# Fitting a helical minibinder to a DUF1064 domain

A binding site made mostly of loops poses an awkward chemical problem. Leucines, charged side chains and backbone groups lie close together, and a binder must cover the nonpolar surface without stranding polar groups away from water. Here the target was a DUF1064 domain-containing protein, and the binder was a 75-residue minibinder. All structures were predicted, and every outcome was computed from them rather than measured.

Target sequence: MQSPTALNKRGNKVTIDGYTFDSQKEANFYTKFVKNCGLPFEVHPRFRLTELTPTADGIGKISAIAYSPDFIIKNLDGSWRHVIDIKNSFGVYGIDQSVKLRFRLFALRYGHPVEAIVVRARDFKVITQGVTKPLNEKRPFITDNFDYEWKDATNY

Starting binder: NLERFLKRLIKRLQRFYIRIVKWLQRIFNASGGGGDSEKKRRIYKLIVTIIRAIFARAFRVLRELMEIVKEREDQ

Here is the predicted structure of the unmutated complex.
């Protein structure tokens, strides 16, 4: 492999409840933990990290950067509780440098960091991304419910 | 000081709601010893709908109180 971003873009897609998921792990997380959690949520919302911007001379344009987390879990008042990105692992093959940059840009622009989640059979591992005191990859926060806050998956 | 109280209350109620829904999931899963599983799912959804409506109303009122408490001396 030449690049840590050599992702399999042709992974099996799974459709449940009208949502199309990029992987079975993402679909499993939805079915097991999101669908019936009792909180409002969004699936695959799209965000701008940077805008399409003219060059200083006005002649050209600088491309926008977009990012789409897998889920947003909301409090009952509509505010964000968790911004979630499902990963196969926390190491470099699961989260490459371009993904880490997007996590930081998202946290910068929206003030709410992304939680990388690795799904297991009955629970899930969480490491909050883009923060100054991340958990060690070998000692993630482990839970099966959304009653935690993103800072619980940090060393803050 | 009232602002901190309201913030703590909102957080506690949100976590309480999440735990109630989880507890209900366990009850309706554990009592699935027969009969109509689709009927039980519908009952569960209706109960969660009621509880969610109660908590959503409470949060709306608490948000309004918070805005009042946060108001600076306005013109």

Binder helix 1 initially lay across target G38, L39 and D147, while helix 2 reached target N36, L76 and D77. Each design mutated the template, meaning the best binder so far, and was compared with it.

## The polar rim

In the presence of R41Q and R60L, predicted binding was enhanced, and this design became the template. Neither helix 2 arginine had held a steady contact. Binder Q41 only brushed target N36, L60 made no lasting contact, and binder R63 lost its salt bridge to target D77. The contacts did not explain the gain.

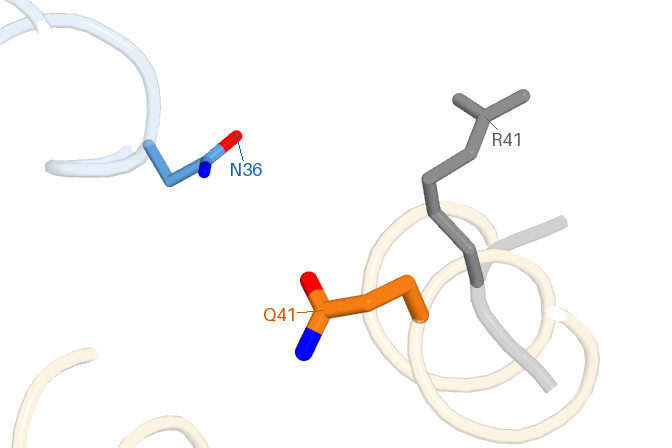
R41Q beside target N36, with the old side chain gray, the new one orange and target residues blue. These views use one predicted model apiece and draw its polar contacts as dashes; the description keeps to bonds found in a majority of the models.

Per the model, R15S with R52M probably impaired recognition. Binder S15 hydrogen-bonded to target D147, giving up the arginine's salt bridge there but also its proximity to like-charged target R81. Binder M52 retained target L76 but lost P40, and binder K22 and R26 both let go of target D144. Any of these losses might have contributed.

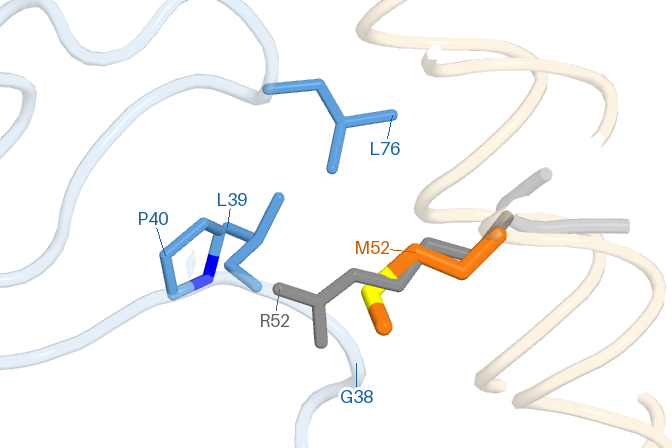
R52M with target G38, L39, P40 and L76.

The computed binding call for R26Q, Q41H, Y44V and K45Q was no appreciable change, so the template stayed. Binder position 26 lost its salt bridge to target D144, the short V44 no longer reached target N36, and H41 and Q45 merely grazed it. Binder R63 regained its salt bridge to target D77, perhaps compensating.

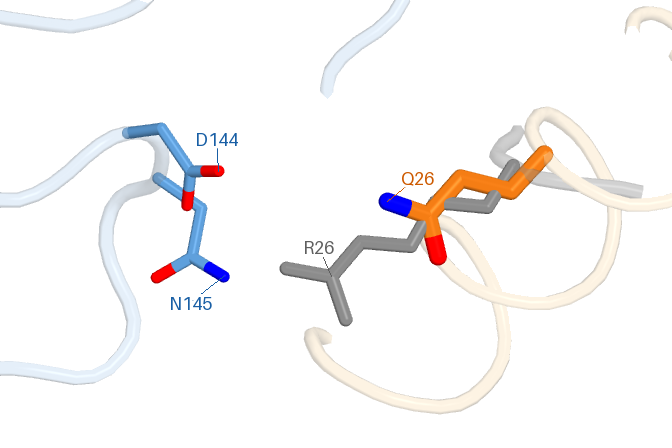
R26Q with target D144 and N145.

The expected effect of R15S, K22R, Q25H and Y44F on affinity was beneficial, and all were carried forward. Binder R22 formed a salt bridge with target D144, where lysine had bonded to the backbone; arginine's broad guanidinium group suits a carboxylate. Binder H25 and F44 rested against target N36, giving up their predecessors' backbone hydrogen bonds. Binder S15 again bonded to target D147, and V21 settled against target G38. No single mutation could be credited.

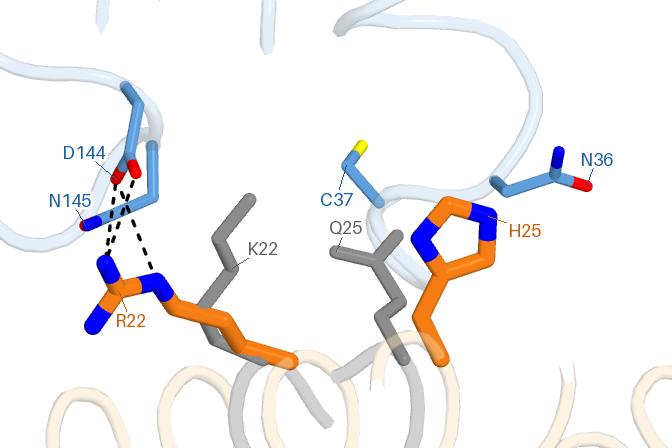
K22R and Q25H with target N36, C37, D144 and N145.

## The central patch and its neighbors

With Y17R, I18F, R22D and F55H, predicted binding was greatly diminished, and the model could not place the binder reliably. In the template, binder Y17 had covered target G38, L39 and L76 and bonded to the G38 backbone. Binder I18 had nestled among target L39, R81, F146 and D147, while F55 skimmed target L76. The mutations plausibly disrupted this packing and set an aspartate opposite target D144.

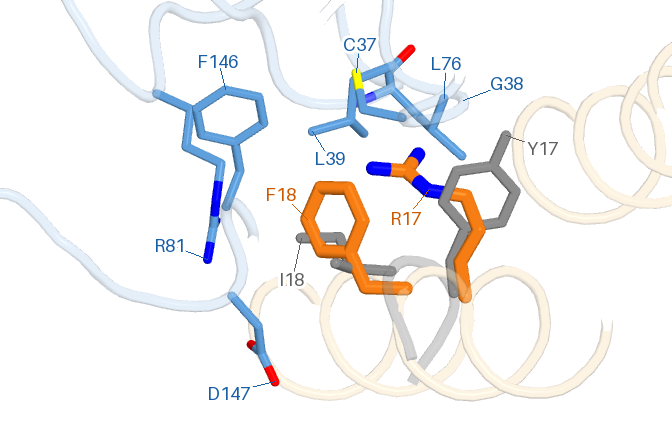
I18F and Y17R laid onto the template's pose, with target G38, L39, L76, R81 and F146.

According to the model, K11D, Q14E, Q41D and F59A probably left recognition intact, and the template was retained. Binder D11 turned a salt bridge with target E149 into a like-charge pairing. Binder E14 kept its hydrogen bond to the target L76 backbone and gained a salt bridge with R81, though it lay near acidic D77. Binder D41 lost a hydrogen bond to target N36, and A59 scarcely reached target L76. Gains and losses may have balanced.

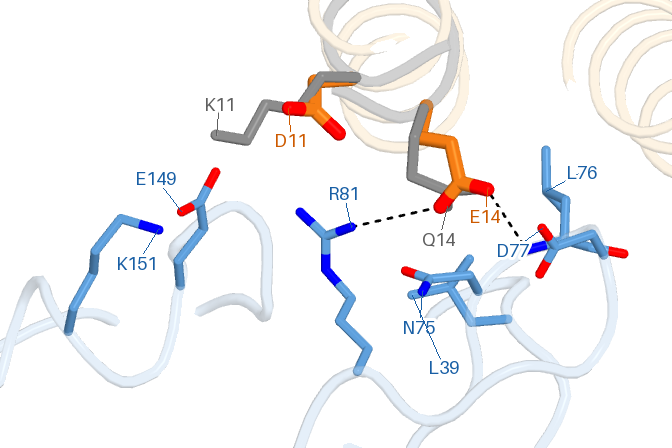
Q14E and K11D with target N75, L76, D77, R81 and E149.

For S15A, Y17N, R22V and A56V, the predicted call was a large loss, with no dependable bound arrangement. Alanine and valine could not reproduce the side-chain bonds from binder S15 and R22 to target D147 and D144. Asparagine offered far less surface than tyrosine to the target leucines, and V56 added bulk near target L76.

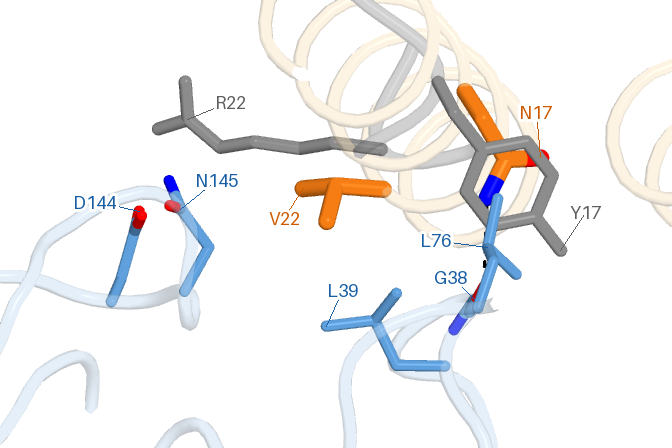
Y17N and R22V with target G38, L39, L76, D144 and N145.

The modelled effect of K11D, I18L, Q41D and F44H on affinity was detrimental. Binder L18 touched target L39 and D147 but not R81 or F146, and binder Y17 slipped off target L39. Binder D11 again faced target E149, while positions 25, 41 and 44 lost contacts with target N36. Because K11D and Q41D had been tolerated in other company, suspicion fell on I18L and F44H.

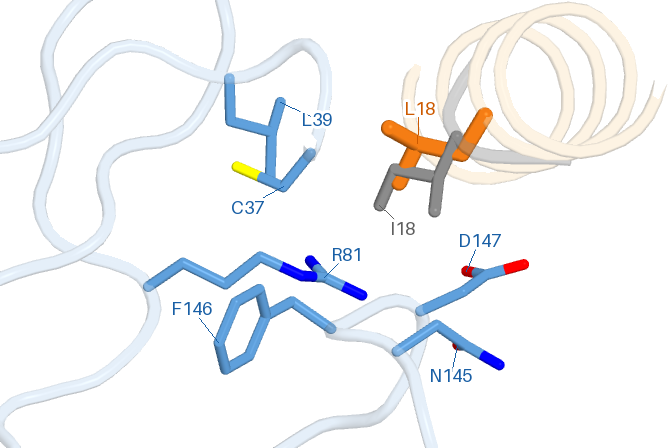
I18L with target L39, R81, F146 and D147.

In the presence of Y17F, Q41S, F44M and R63H, computed binding appeared sharply diminished. Binder F17 preserved the ring's packing but, lacking a hydroxyl, lost the hydrogen bond to the target G38 backbone. Binder S41 and M44 lost target N36, although H63 still bonded to target D77. The hydroxyl may have mattered, but its removal was not tested alone.

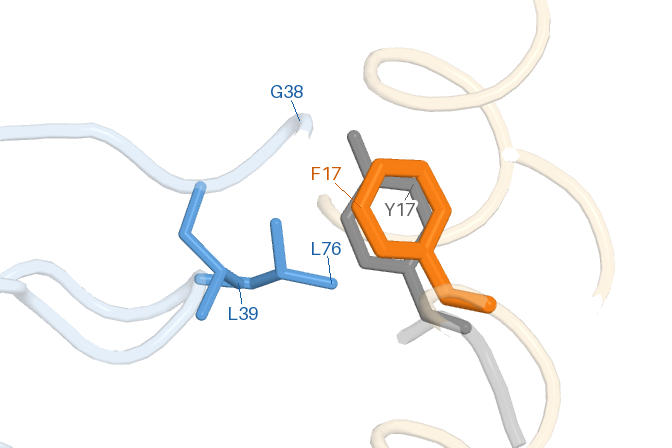
Y17F with target G38, L39 and L76.

Per the model, Y17K with R22L probably impaired recognition severely, leaving the binder's placement uncertain. Lysine put a flexible, charged chain where a flat ring had covered the target leucines, and leucine could not form a salt bridge with target D144. Either change could have been responsible.

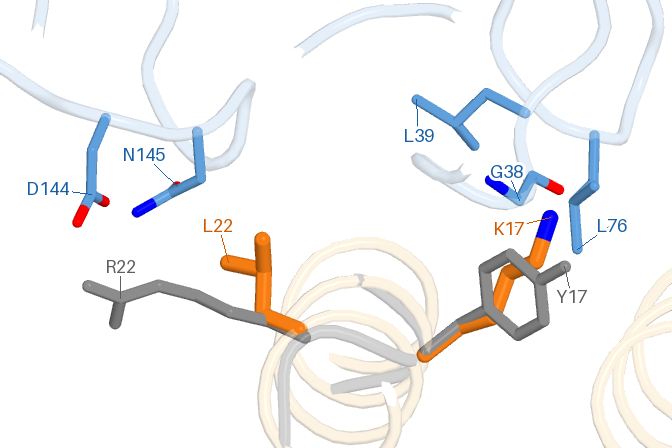
Y17K and R22L laid onto the template's pose, with target G38, L39, L76, D144 and N145.

The computed call for I18F, V21T, R52S and F55Y was a large loss, and no trustworthy complex emerged. Binder F18 may have been too bulky beside target L39 and F146. Binder T21 brought a hydroxyl to a nonpolar contact with target G38, S52 was probably too short to reach target P40 and L76, and Y55 added polarity near target L76.

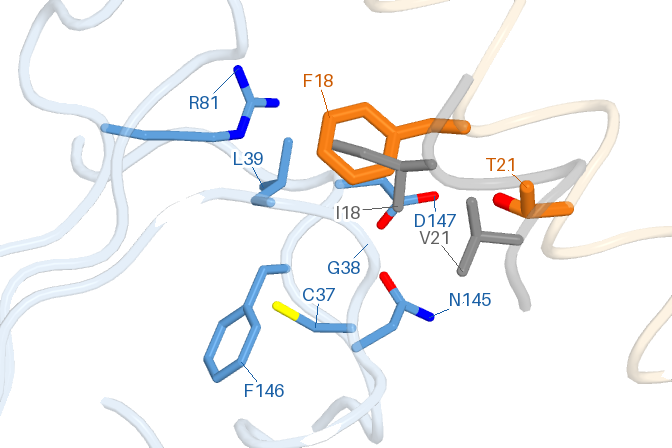
I18F and V21T with target G38, L39, R81, F146 and D147.

## The periphery and the flanking contacts

The expected effect of I10A and V69A on affinity was beneficial, giving a new template. Neither position, in helix 1 and helix 2 respectively, touched the target steadily before or after, and binder V21 lost its contact with target G38. Alanine favors helices, so an indirect effect was possible, but the contacts offered no explanation.

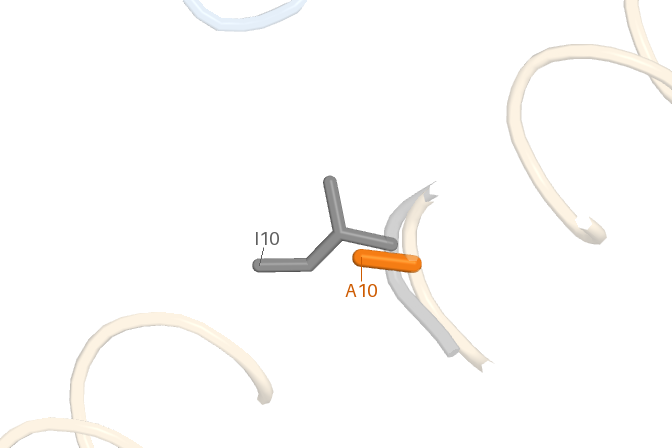
I10A, with no target residue close enough to be drawn.

With K11D, Q14E, S15A and I18L, predicted binding was greatly diminished. Binder E14 paired with target R81, but D11 and A15 lost their bonds to target E149 and D147, and binder R22 switched from target D144 to D147. As before, binder L18 made fewer contacts and Y17 left target L39, suggesting that isoleucine's shape helped seat helix 1.

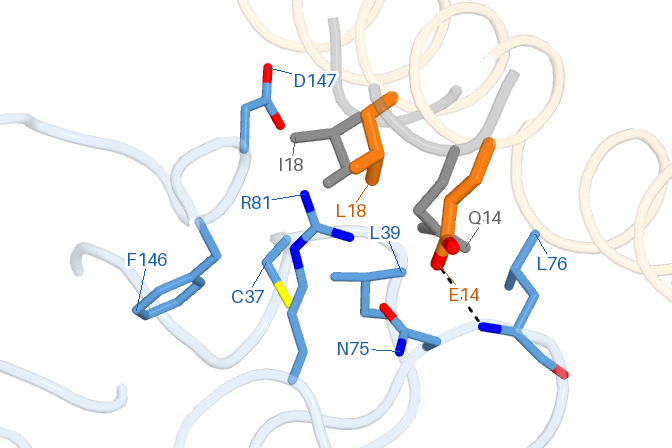
I18L and Q14E with target L39, N75, L76, R81, F146 and D147.

In the model, K45R with F55Q probably caused a severe loss of recognition. Binder R45 lost lysine's faint contacts with target K35 and N36, Q55 still only skimmed target L76, and binder R52 came off that leucine. These small changes explained little. Binder F55 may have supported the fold, since every design replacing it fared much worse, though always with other mutations.

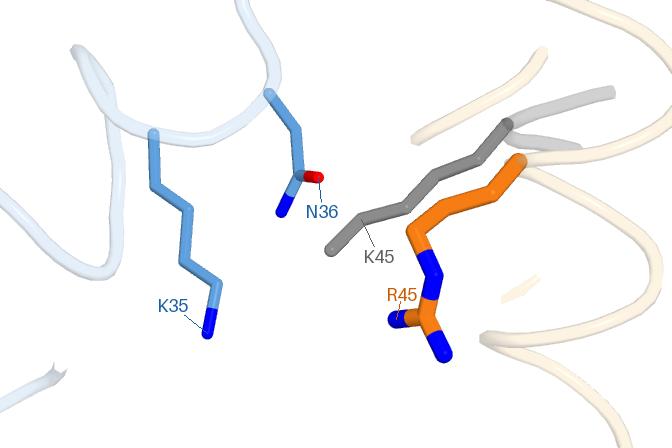
K45R with target K35 and N36.

The predicted call for K45Q, I50K and F59V was a gain, and these entered the template. Binder Q45 hydrogen-bonded to target N36, a natural pairing of amides, although K45Q had earlier appeared in a neutral design. Binder K50 made no steady contact, and the smaller V59 still lay against target L76. Binder Q14 gained contacts with target L39, N75 and L76, while I18 lost target R81 and F146, suggesting that those two contacts were dispensable.

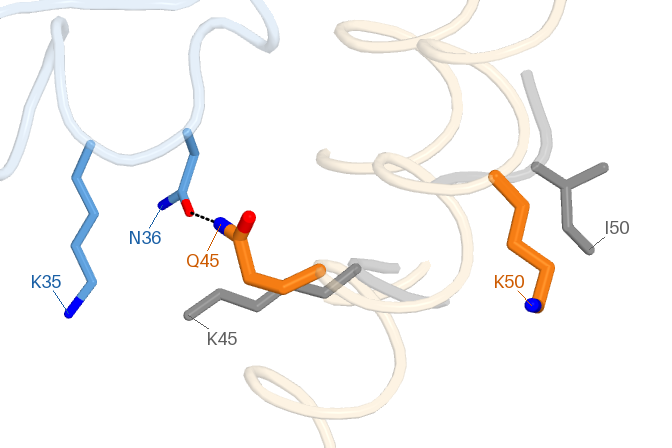
K45Q and I50K with target K35 and N36.

The expected effect of K11N and S15R on affinity was detrimental. Binder N11 reduced the salt bridge with target E149 to a hydrogen bond. Binder R15 regained its salt bridge with target D147 but again approached target R81, so repulsion may have offset the attraction.

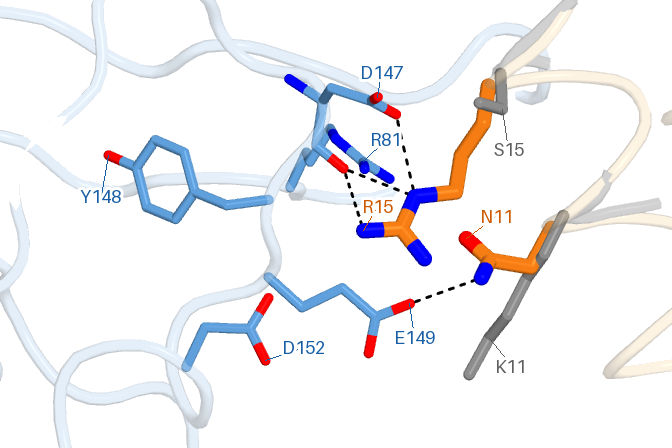
S15R and K11N with target R81, D147 and E149.

## The whole interface

The best design was the template that acquired K45Q, I50K and F59V, on top of R41Q, R60L, R15S, K22R, Q25H, Y44F, I10A and V69A. Its modelled interface was confident, and its predicted binding was far better than the starting binder's.

Final binder: NLERFLKRLAKRLQSFYIRIVRWLHRIFNASGGGGDSEKKQRIFQLIVTKIRAIFARAVLVLRELMEIAKEREDQ

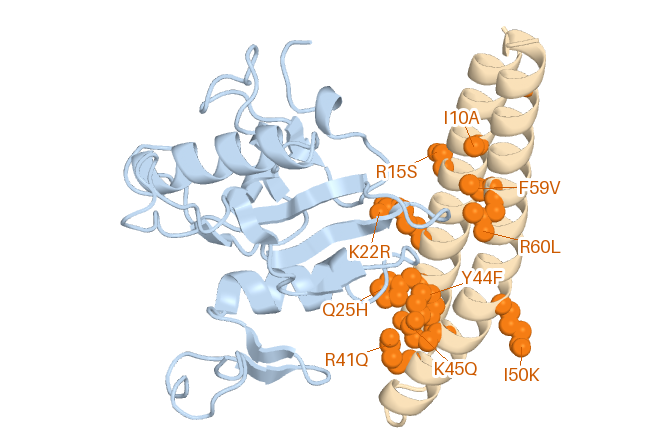
The final complex, with the target pale blue, the binder pale orange and side chains that differ from the start as orange spheres.

With no mutation tested alone, the predictions favored a pattern. At its center, binder Y17 covered target G38, L39 and L76 while bonding to the backbone, supported by the branched, nonpolar I18 and V21. Binder Q14 bonded to target N75 and L76, while R52, A56 and V59 enclosed that leucine. On the acidic rim, the predictions favored binder K11, R22 and R63 opposite target E149, D144 and D77, with a small hydrogen-bonding S15 at target D147. Around target N36, they favored the amides and rings of binder H25, Q41, F44 and Q45. They argued against replacing binder Y17, I18, R52 or F55, against removing the positive charge at binder position 22 and, more tentatively, against placing an arginine beside target R81.